Tuning an antibody Fv against an acyl-CoA thioesterase

The target, an acyl-CoA thioesterase from Ignavibacteria: MDTELTSLTPFEMIIPVEQEHIDQLNHVGNLIYVKWIQEAAINHWMTCAEPHLTETIAFVIARHEIDYKYSAKLGDTVVVKTWVGKTRKHLFERYTTIYRQSDSRVFVEALSLWCPIDIKTLSPMRPTEELISNWSVE

The starting antibody Fv: VH: QVQLQQPGAELVKPGASVKLSCKASGYSLFAFIFNWVKQRPGQGLEWIGNINPLYDITHYNEKFKNKATLTVDTSSSTAYMQLSSLTSDDSAVYYCANGSIPFRYWGQGTLVTVSA VL: DIVMTQAAPSVPVTPGESVSISCRSSKSLVNSSGINDLYWFLQRPGQSPQLLIYRASDRASGVPDRFSGSGSGTAFTLRISRVEAEDVGVYYCLQSYDLPLTFGAGTKLELK

Predicted structure:
């Protein structure tokens, strides 16, 4: 059933834009895009990682670099597509693109840096070879 | 060894609010989403919403968005759900569930009875 | 909202027999990684729900191997081989593909 290396395959969430996403300017609020970027990353990890990893390792955000290219509006359906990049020391790169399902209009492009933490201590941890080989392209 | 501890019962009056607790034992549980589920007597399960304590992200079933408020207290390893403006329709058992696999661990449930 | 349908409200069974419980979704539950976002639970009388199966077919730790899940997309089955008295209760499916998460109405397993 599961394909090998689903961790290295792009992960997608499909989200209808609802009133709760809309700010006072009648478009999706900038913080909502940050929420979607993080949720897609977390869902990719929780869905595709083996239980022995998710039971011991969590990721916390160290940095987001976000380009807001176009505004989504009520009635749009967005695709939040996310995939892993390289590792920088202990930080894991992740790319995210958010676009309209109907015509592929790009709303957001992002690069995020995620830090693995030991769930028991809540402290940064040194990535294992298993973590790097399965959750990084380098 | 992992446990989610909920009080057994709460008796409340119509129009009041109640704050239900779900205390996690086992520190690893606090990195994972807490889900809350309602079950009326003799009826099925209904998802209320969830909260991710590590990222402070909440989701609500629209049906409960103006009824339930989800919070967490990291210092006590406790998740909370406040139910407001109680009516007889809110009389039910309320469960919390958690784990790296969602819904792996369940509390025993709190029976909320709304009685005039 | 995704509607989860358990067509049989109850299923009688004789101890030692095998039984299958069905769950259908109004929408495919296969995510972009090819994983089905479906759970099965047992709620015994007077008890909290207990997770049996996640990802449609993965058995939770501590669950006997007489419980197995199968299916994909919109149709799912929980099979219980050699039913025991402790298996009596209500079986629920749950989808976590879309918000809100939604349960089926439940299927009660009853011993004859």
């Amino acid at each position: 059933m599961d394909t090998e290396l689903t961790s290295l395959t792009p992960f997608e969430m499909i989200i209808p834009v609802e009133q709760e996403h809309i700010d006072q300017l009648n478009h999706v609020g900038n913080l909502i895009y940050v929420k979607w970027i993080q949720e897609a990353a977390i869902n990719h990890w929780m869905t595709c990682a083996e239980p022995h990893l998710t039971e011991t390792i969590a990721f916390v955000i160290a940095r987001h670099e976000i380009d807001y290219k176009y505004s989504a509006k009520l009635g749009d359906t967005v695709v939040v597509k996310t995939w892993v990049g390289k590792t920088r020391k202990h930080l894991f790169e992740r790319y995210t693109t958010i676009y309209r399902q109907s015509d592929s209009r790009v709303f957001v492009e992002a690069l995020s840096l995620w830090c693995p933490i030991d769930i028991k201590t809540l402290s940064p941890m040194r990535p294992t070879e298993e973590l790097i080989s399965n959750w990084s392209v380098e | 060894q992992v446990q989610l501890q909920q009080p057994g019962a709460e008796l409340v009056k119509p129009g009041a609010s109640v704050k239900l607790s779900c205390k996690a034992s086992g520190y690893s549980l606090f990195a994972f989403i807490f889900n809350w589920v309602k079950q009326r007597p003799g009826q099925g399960l209904e998802w209320i919403g969830n909260i991710n304590p590590l990222y402070d992200i909440t989701h609500y079933n629209e049906k409960f968005k103006n009824k339930a408020t989800l919070t967490v207290d990291t210092s006590s390893s406790t998740a909370y759900m406040q139910l407001s403006s109680l009516t007889s329709d809110d009389s039910a058992v309320y469960y919390c569930a958690n784990g790296s696999i969602p819904f792996r661990y369940w509390g025993q449930g709190t029976l909320v009875t709304v009685s005039a | 909202d995704i509607v989860m349908t358990q067509a049989a409200p109850s299923v009688p069974v004789t101890p030692g027999e095998s039984v299958s419980i069905s769950c259908r979704s109004s929408k495919s539950l296969v995510n972009s990684s090819g994983i089905n976002d479906l759970y099965w639970f047992l709620q015994r009388p007077g008890q909290s729900p207990q997770l049996l199966i996640y990802r449609a077919s993965d058995r939770a730790s501590g669950v006997p191997d007489r419980f197995s899940g199968s299916g994909s997309g919109t149709a799912f089955t929980l099979r219980i081989s050699r039913v025991e008295a402790e298996d009596v209760g209500v079986y629920y499916c749950l989808q976590s593909y879309d918000l809100p998460l939604t349960f089926g109405a439940g299927t009660k397993l009853e011993l004859k």

The site spans target helices carrying E39, I42, M46, T47 and T54, strands carrying F11, E12, F59 and W114, and a loop carrying I119. Antibody residues are marked heavy-chain or light-chain and numbered sequentially along each chain. All structures and binding effects here are computed predictions, not measurements. Each design is compared with the parent sequence, the best one so far.

1. Light-chain S33, in CDR-L1, rests against target T6. Will S33G let the antibody engage the target more strongly? Result: No, predicted binding is weaker, and the parent stays. The design yields no reliable bound structure. Glycine removes the side chain and may leave the loop too flexible.

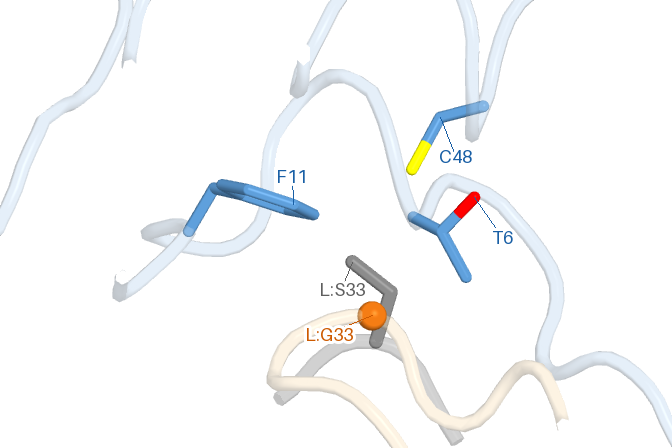
Light-chain S33G laid onto the parent's pose near target T6, F11 and C48, with the old side chain gray, the new one orange and target residues blue. Dashes in these pictures mark polar contacts in a single prediction; some don't hold up in repeat predictions, and the text doesn't count them.

2. Heavy-chain Y55, in CDR-H2, lies against target I42 and W114 and hydrogen-bonds to the target's F59 backbone. Any binding penalty from Y55F? Result: Yes, a large predicted penalty, so tyrosine stays. The antibody cannot be placed with confidence. Phenylalanine lacks only the hydroxyl, which suggests that the hydrogen bond is an important anchor.

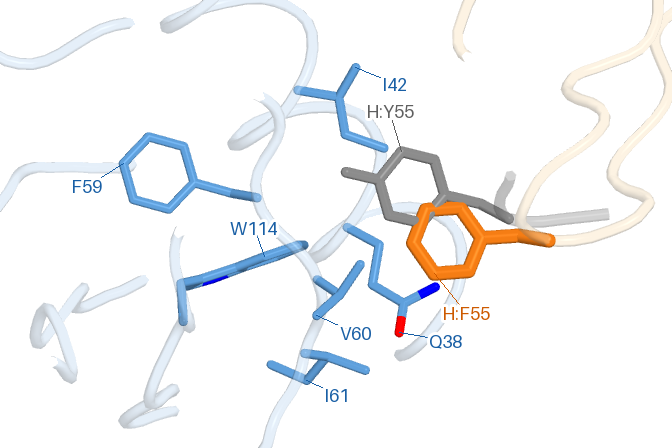
Heavy-chain Y55F laid onto the parent's pose near target I42, F59 and W114.

3. Heavy-chain A31, in CDR-H1, touches target I119. What should we expect A31F to do to binding, if anything? Result: Probably weaken it greatly, and the replacement is dropped. No dependable pose emerges. This parent may not accommodate the large ring, though there are no contacts to confirm that.

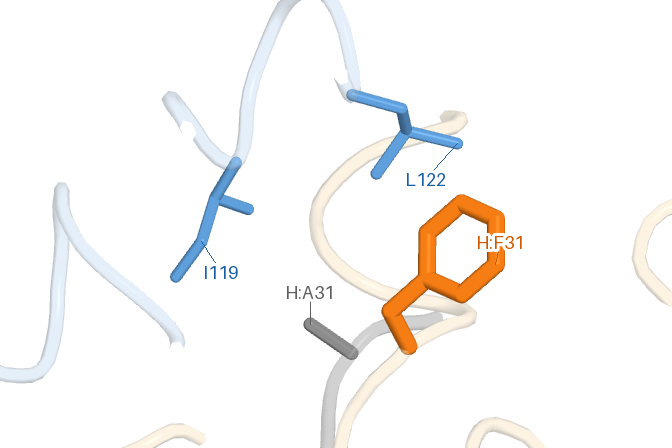
Heavy-chain A31F laid onto the parent's pose beside target I119 and L122.

4. Heavy-chain F32 contacts target M46, T54 and I119, while heavy-chain I57 grazes target K35, Q38 and E39. Heavy-chain I101 and light-chain P100 make no lasting contact. Is heavy-chain F32Y/I57F/I101L with light-chain P100R predicted to improve on the parent? Result: Yes, a large improvement, and all four enter the parent sequence. Heavy-chain Y32 keeps target M46 and I119 and hydrogen-bonds to the backbone of target T54 and E55. Heavy-chain F57 settles against the residues isoleucine only grazed, while heavy-chain L101 stays out of contact. Light-chain R100 forms a salt bridge with target E18, and CDR-L1 gains contacts too. An unfavorable pairing of heavy-chain E62 with target E20 also disappears. Fuller packing and new polar bonds plausibly help, but no single replacement can take the credit.

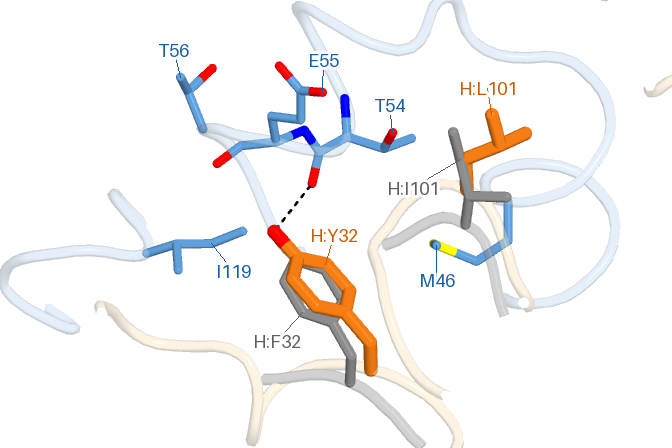
Heavy-chain F32Y/I101L with target M46, T54, E55 and I119.

5. Light-chain R55, in CDR-L2, hydrogen-bonds to the backbone of target T47 and A49. Assume R55L is introduced: is binding predicted to drop? Result: Yes, steeply, so arginine stays. Leucine makes no stable contact and the pose shifts, with heavy-chain Y32 losing its backbone bonds and its contact with target I119. Arginine's long, hydrogen-donating side chain seems to help position the whole Fv.

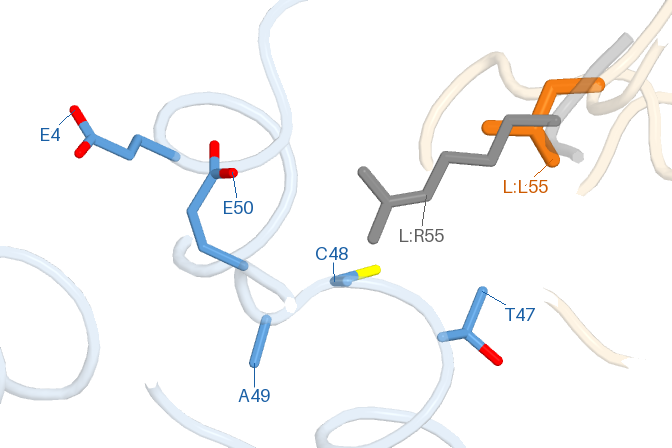
Light-chain R55L near target T47, A49 and E50.

6. Heavy-chain S28 brushes target I119, and heavy-chain F57 covers target K35, Q38 and E39. Light-chain S33 touches target T6, and light-chain L99 meets target M13 and I15. Is heavy-chain S28E/F57K with light-chain S33Y/L99M a downgrade? Result: Yes, a large predicted downgrade, and none is kept. The bound arrangement is uncertain. New charges or added bulk could be responsible, but their effects cannot be separated.

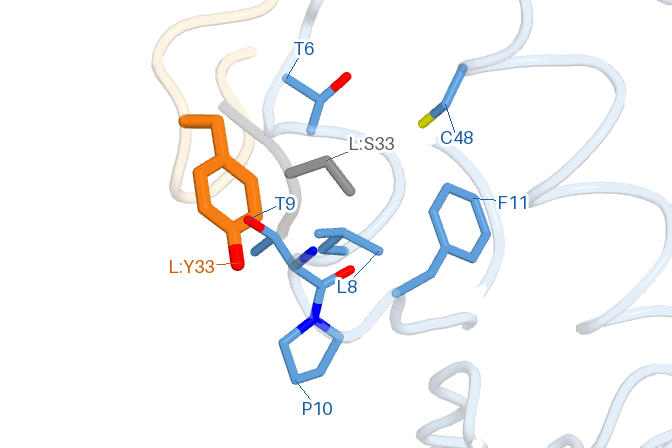
Light-chain S33Y laid onto the parent's pose near target T6, T9, F11 and C48.

7. Light-chain I35, in CDR-L1, sits against target T6 and C48. Will I35R give a stronger hold on the target? Result: No, the modelled hold is weaker, and isoleucine stays. Arginine touches and hydrogen-bonds to target T6 but loses target C48. The new bond apparently does not repay the lost hydrophobic packing.

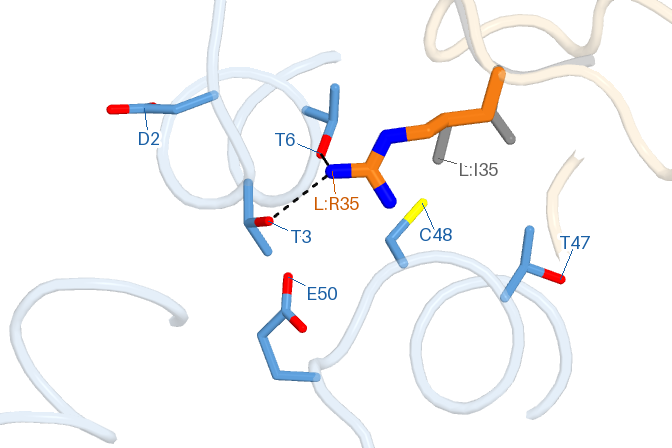
Light-chain I35R near target T6, T47 and C48.

8. Light-chain L99, in CDR-L3, nestles against target M13 and I15. Does L99I carry a binding penalty? Result: Yes, a penalty is predicted, so leucine stays. Isoleucine loses steady contact, and light-chain S32 loses its bond to the target's P10 backbone. Isoleucine branches closer to the main chain, which probably makes it the wrong shape to reach this patch.

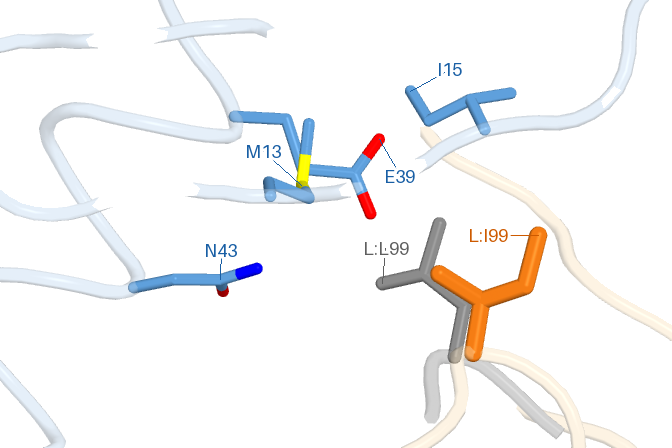
Light-chain L99I near target M13 and I15.

9. Light-chain S33 still rests on target T6. What would S33F be expected to do to binding? Result: Probably weaken it sharply, and the parent is unchanged. No trustworthy pose is found. An aromatic ring may be too large here, which would also fit design 6, with its tyrosine at this position.

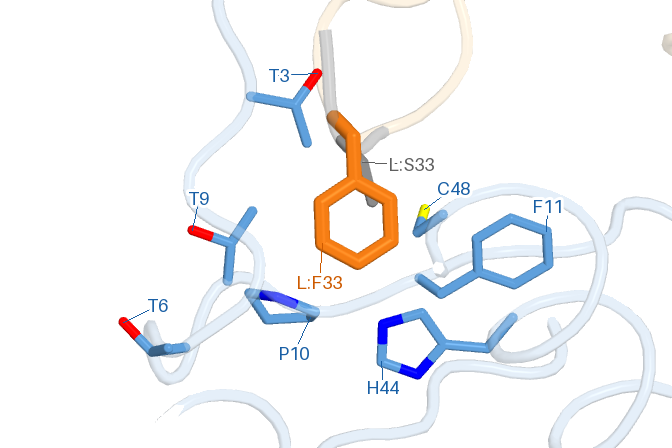
Light-chain S33F near target T6, T9, F11 and C48.

10. Is S33P, replacing that same light-chain serine beside target T6, predicted to be an improvement? Result: Yes, an improvement, and it becomes the parent sequence. Proline contacts target T6, T9, F11 and C48, although light-chain S32 gives up its contact with target F11. The compact ring likely fills the space and steadies the loop, where glycine offers too little and phenylalanine too much.

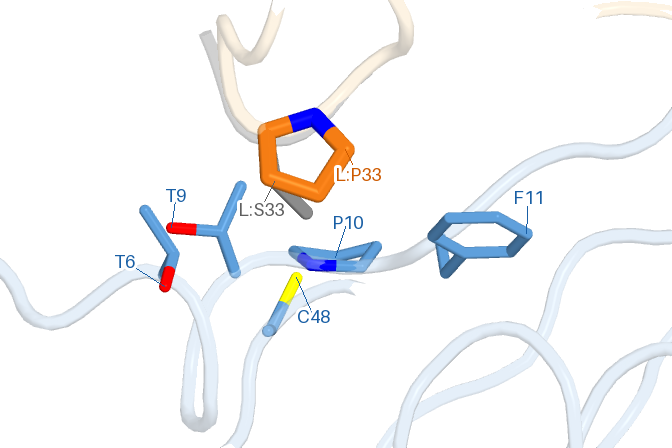
Light-chain S33P among target T6, T9, F11 and C48.

11. Heavy-chain F57 lies over target K35, Q38 and E39, heavy-chain H59 hydrogen-bonds to target E39, and heavy-chain S100 touches target T54 and E55. Light-chain P33 meets target T6, T9, F11 and C48. If heavy-chain F57Y/H59Q/S100D and light-chain P33V are introduced, is binding predicted to drop? Result: Yes, by a wide margin, and all are discarded. The complex cannot be modelled reliably. Aspartate might repel target E55, and valine lacks proline's backbone constraint, but neither is tested alone.

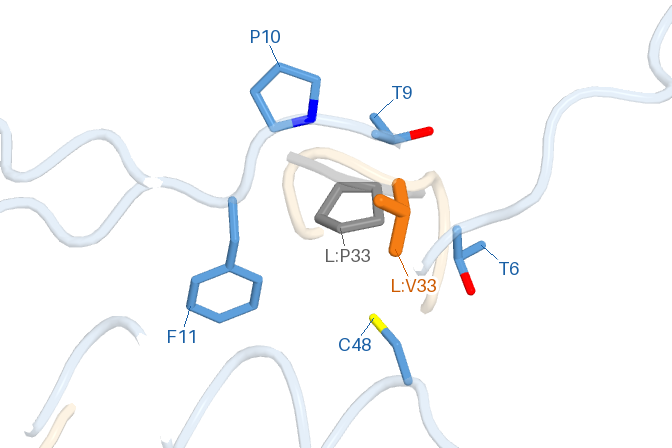
Light-chain P33V laid onto the parent's pose near target T6, T9, F11 and C48.

12. Heavy-chain A31 still touches target I119. Should A31F count as a downgrade from the current parent? Result: No, it is a predicted upgrade and is carried forward. Phenylalanine reaches target A58, I119 and L122, a hydrophobic patch that suits a ring. Light-chain R55 gains a salt bridge with target E50, while heavy-chain Y32 loses its bond to the target's E55 backbone. The same replacement fared badly in design 3, so the changes adopted since may support a pose that accepts it.

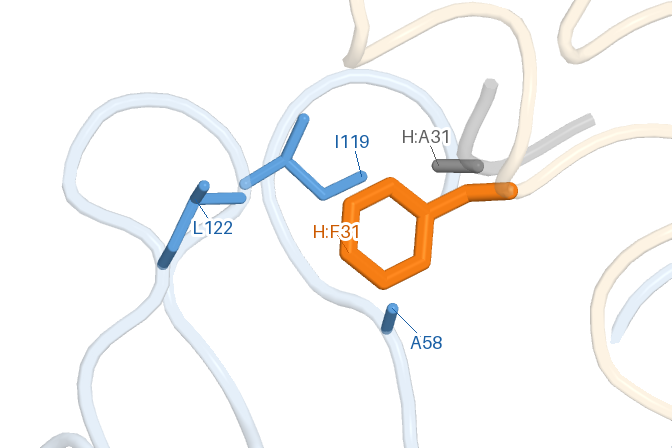
Heavy-chain A31F with target A58, I119 and L122.

13. Heavy-chain L54 skims target F59 and V60, and heavy-chain Y55 contacts target Q38, I42, W114 and the F59 backbone. Light-chain S32 bonds to the backbone of target P10 and E12, and light-chain L99 meets target M13 and I15. Will heavy-chain L54Q/Y55L with light-chain S32D/L99P engage the target more strongly? Result: No, predicted binding is far weaker, and the parent stays. Heavy-chain Q54 bonds to the target's F59 backbone, but heavy-chain L55 loses that bond and target W114. Light-chain D32 trades its backbone bonds for a like charge beside target E12, and light-chain P99 loses contact. These losses probably outweigh the gain, though their shares are unknown.

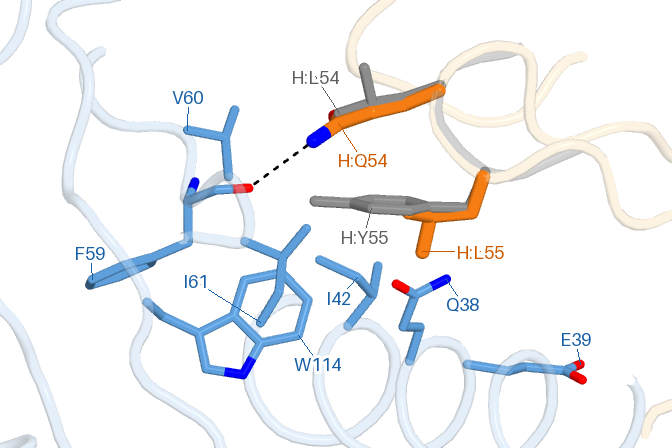
Heavy-chain L54Q/Y55L near target Q38, I42, F59 and W114.

14. Light-chain N31, in CDR-L1, makes only glancing contact with target F11 and T47. Any binding penalty from N31H? Result: Yes, a heavy computed penalty, so asparagine stays. Histidine leans on target F11 and bonds to the target's E12 backbone, and the heavy chain gains contacts with target K35 and K120. However, light-chain S32 loses its hold on target P10 and E12. The larger residue seems to displace a more useful neighbor.

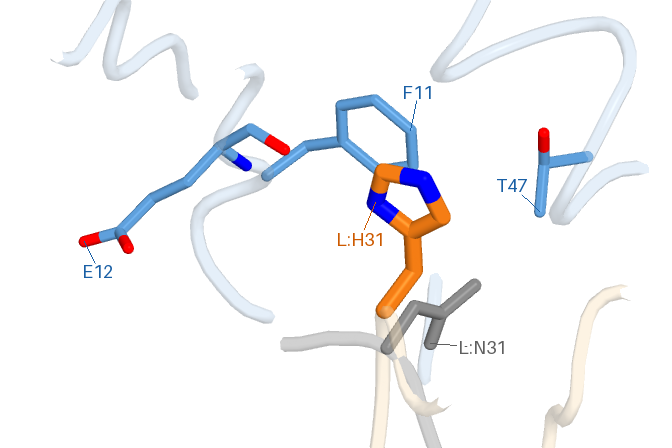
Light-chain N31H near target F11, E12 and T47.

The best overall is design 12, with heavy-chain A31F/F32Y/I57F/I101L and light-chain S33P/P100R. It is predicted to bind far better than the start, with a confidently modelled interface.

The final sequence: VH: QVQLQQPGAELVKPGASVKLSCKASGYSLFFYIFNWVKQRPGQGLEWIGNINPLYDFTHYNEKFKNKATLTVDTSSSTAYMQLSSLTSDDSAVYYCANGSLPFRYWGQGTLVTVSA VL: DIVMTQAAPSVPVTPGESVSISCRSSKSLVNSPGINDLYWFLQRPGQSPQLLIYRASDRASGVPDRFSGSGSGTAFTLRISRVEAEDVGVYYCLQSYDLRLTFGAGTKLELK

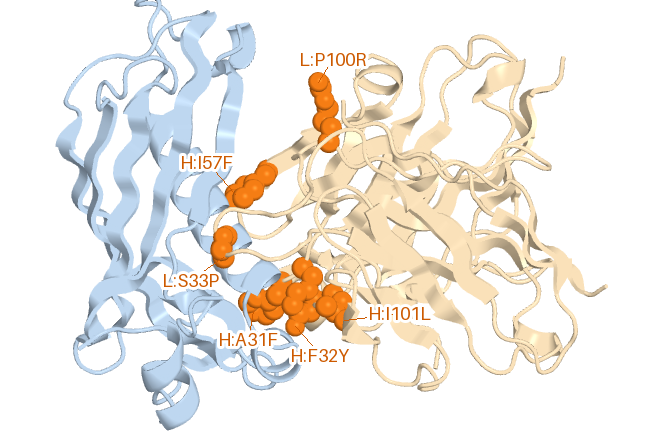
The final complex, with the target pale blue, the antibody pale orange and side chains that differ from the start as orange spheres.

So what does this target want? The predictions favor hydrogen bonds to its backbone: heavy-chain Y55 to target F59, heavy-chain Y32 to target T54, light-chain S32 to target P10 and E12, and light-chain R55 to target T47 and A49. That arginine also pairs with target E50, while heavy-chain F57 and H59 meet target E39.

Around these anchors, they favor nonpolar side chains of the right shape: compact light-chain P33 by target F11 and C48, light-chain I35 by target T6 and C48, and light-chain L99 on target M13 and I15. Heavy-chain F31 suits target A58, I119 and L122, but helps only in the later parent.

They disfavor stripping the polar groups from heavy-chain Y55 or light-chain R55, glycine or aromatics at light-chain 33, arginine at light-chain 35, isoleucine at light-chain 99 and histidine at light-chain 31. Acidic residues beside target E12 or E55 also look risky, although that evidence comes only from combined replacements.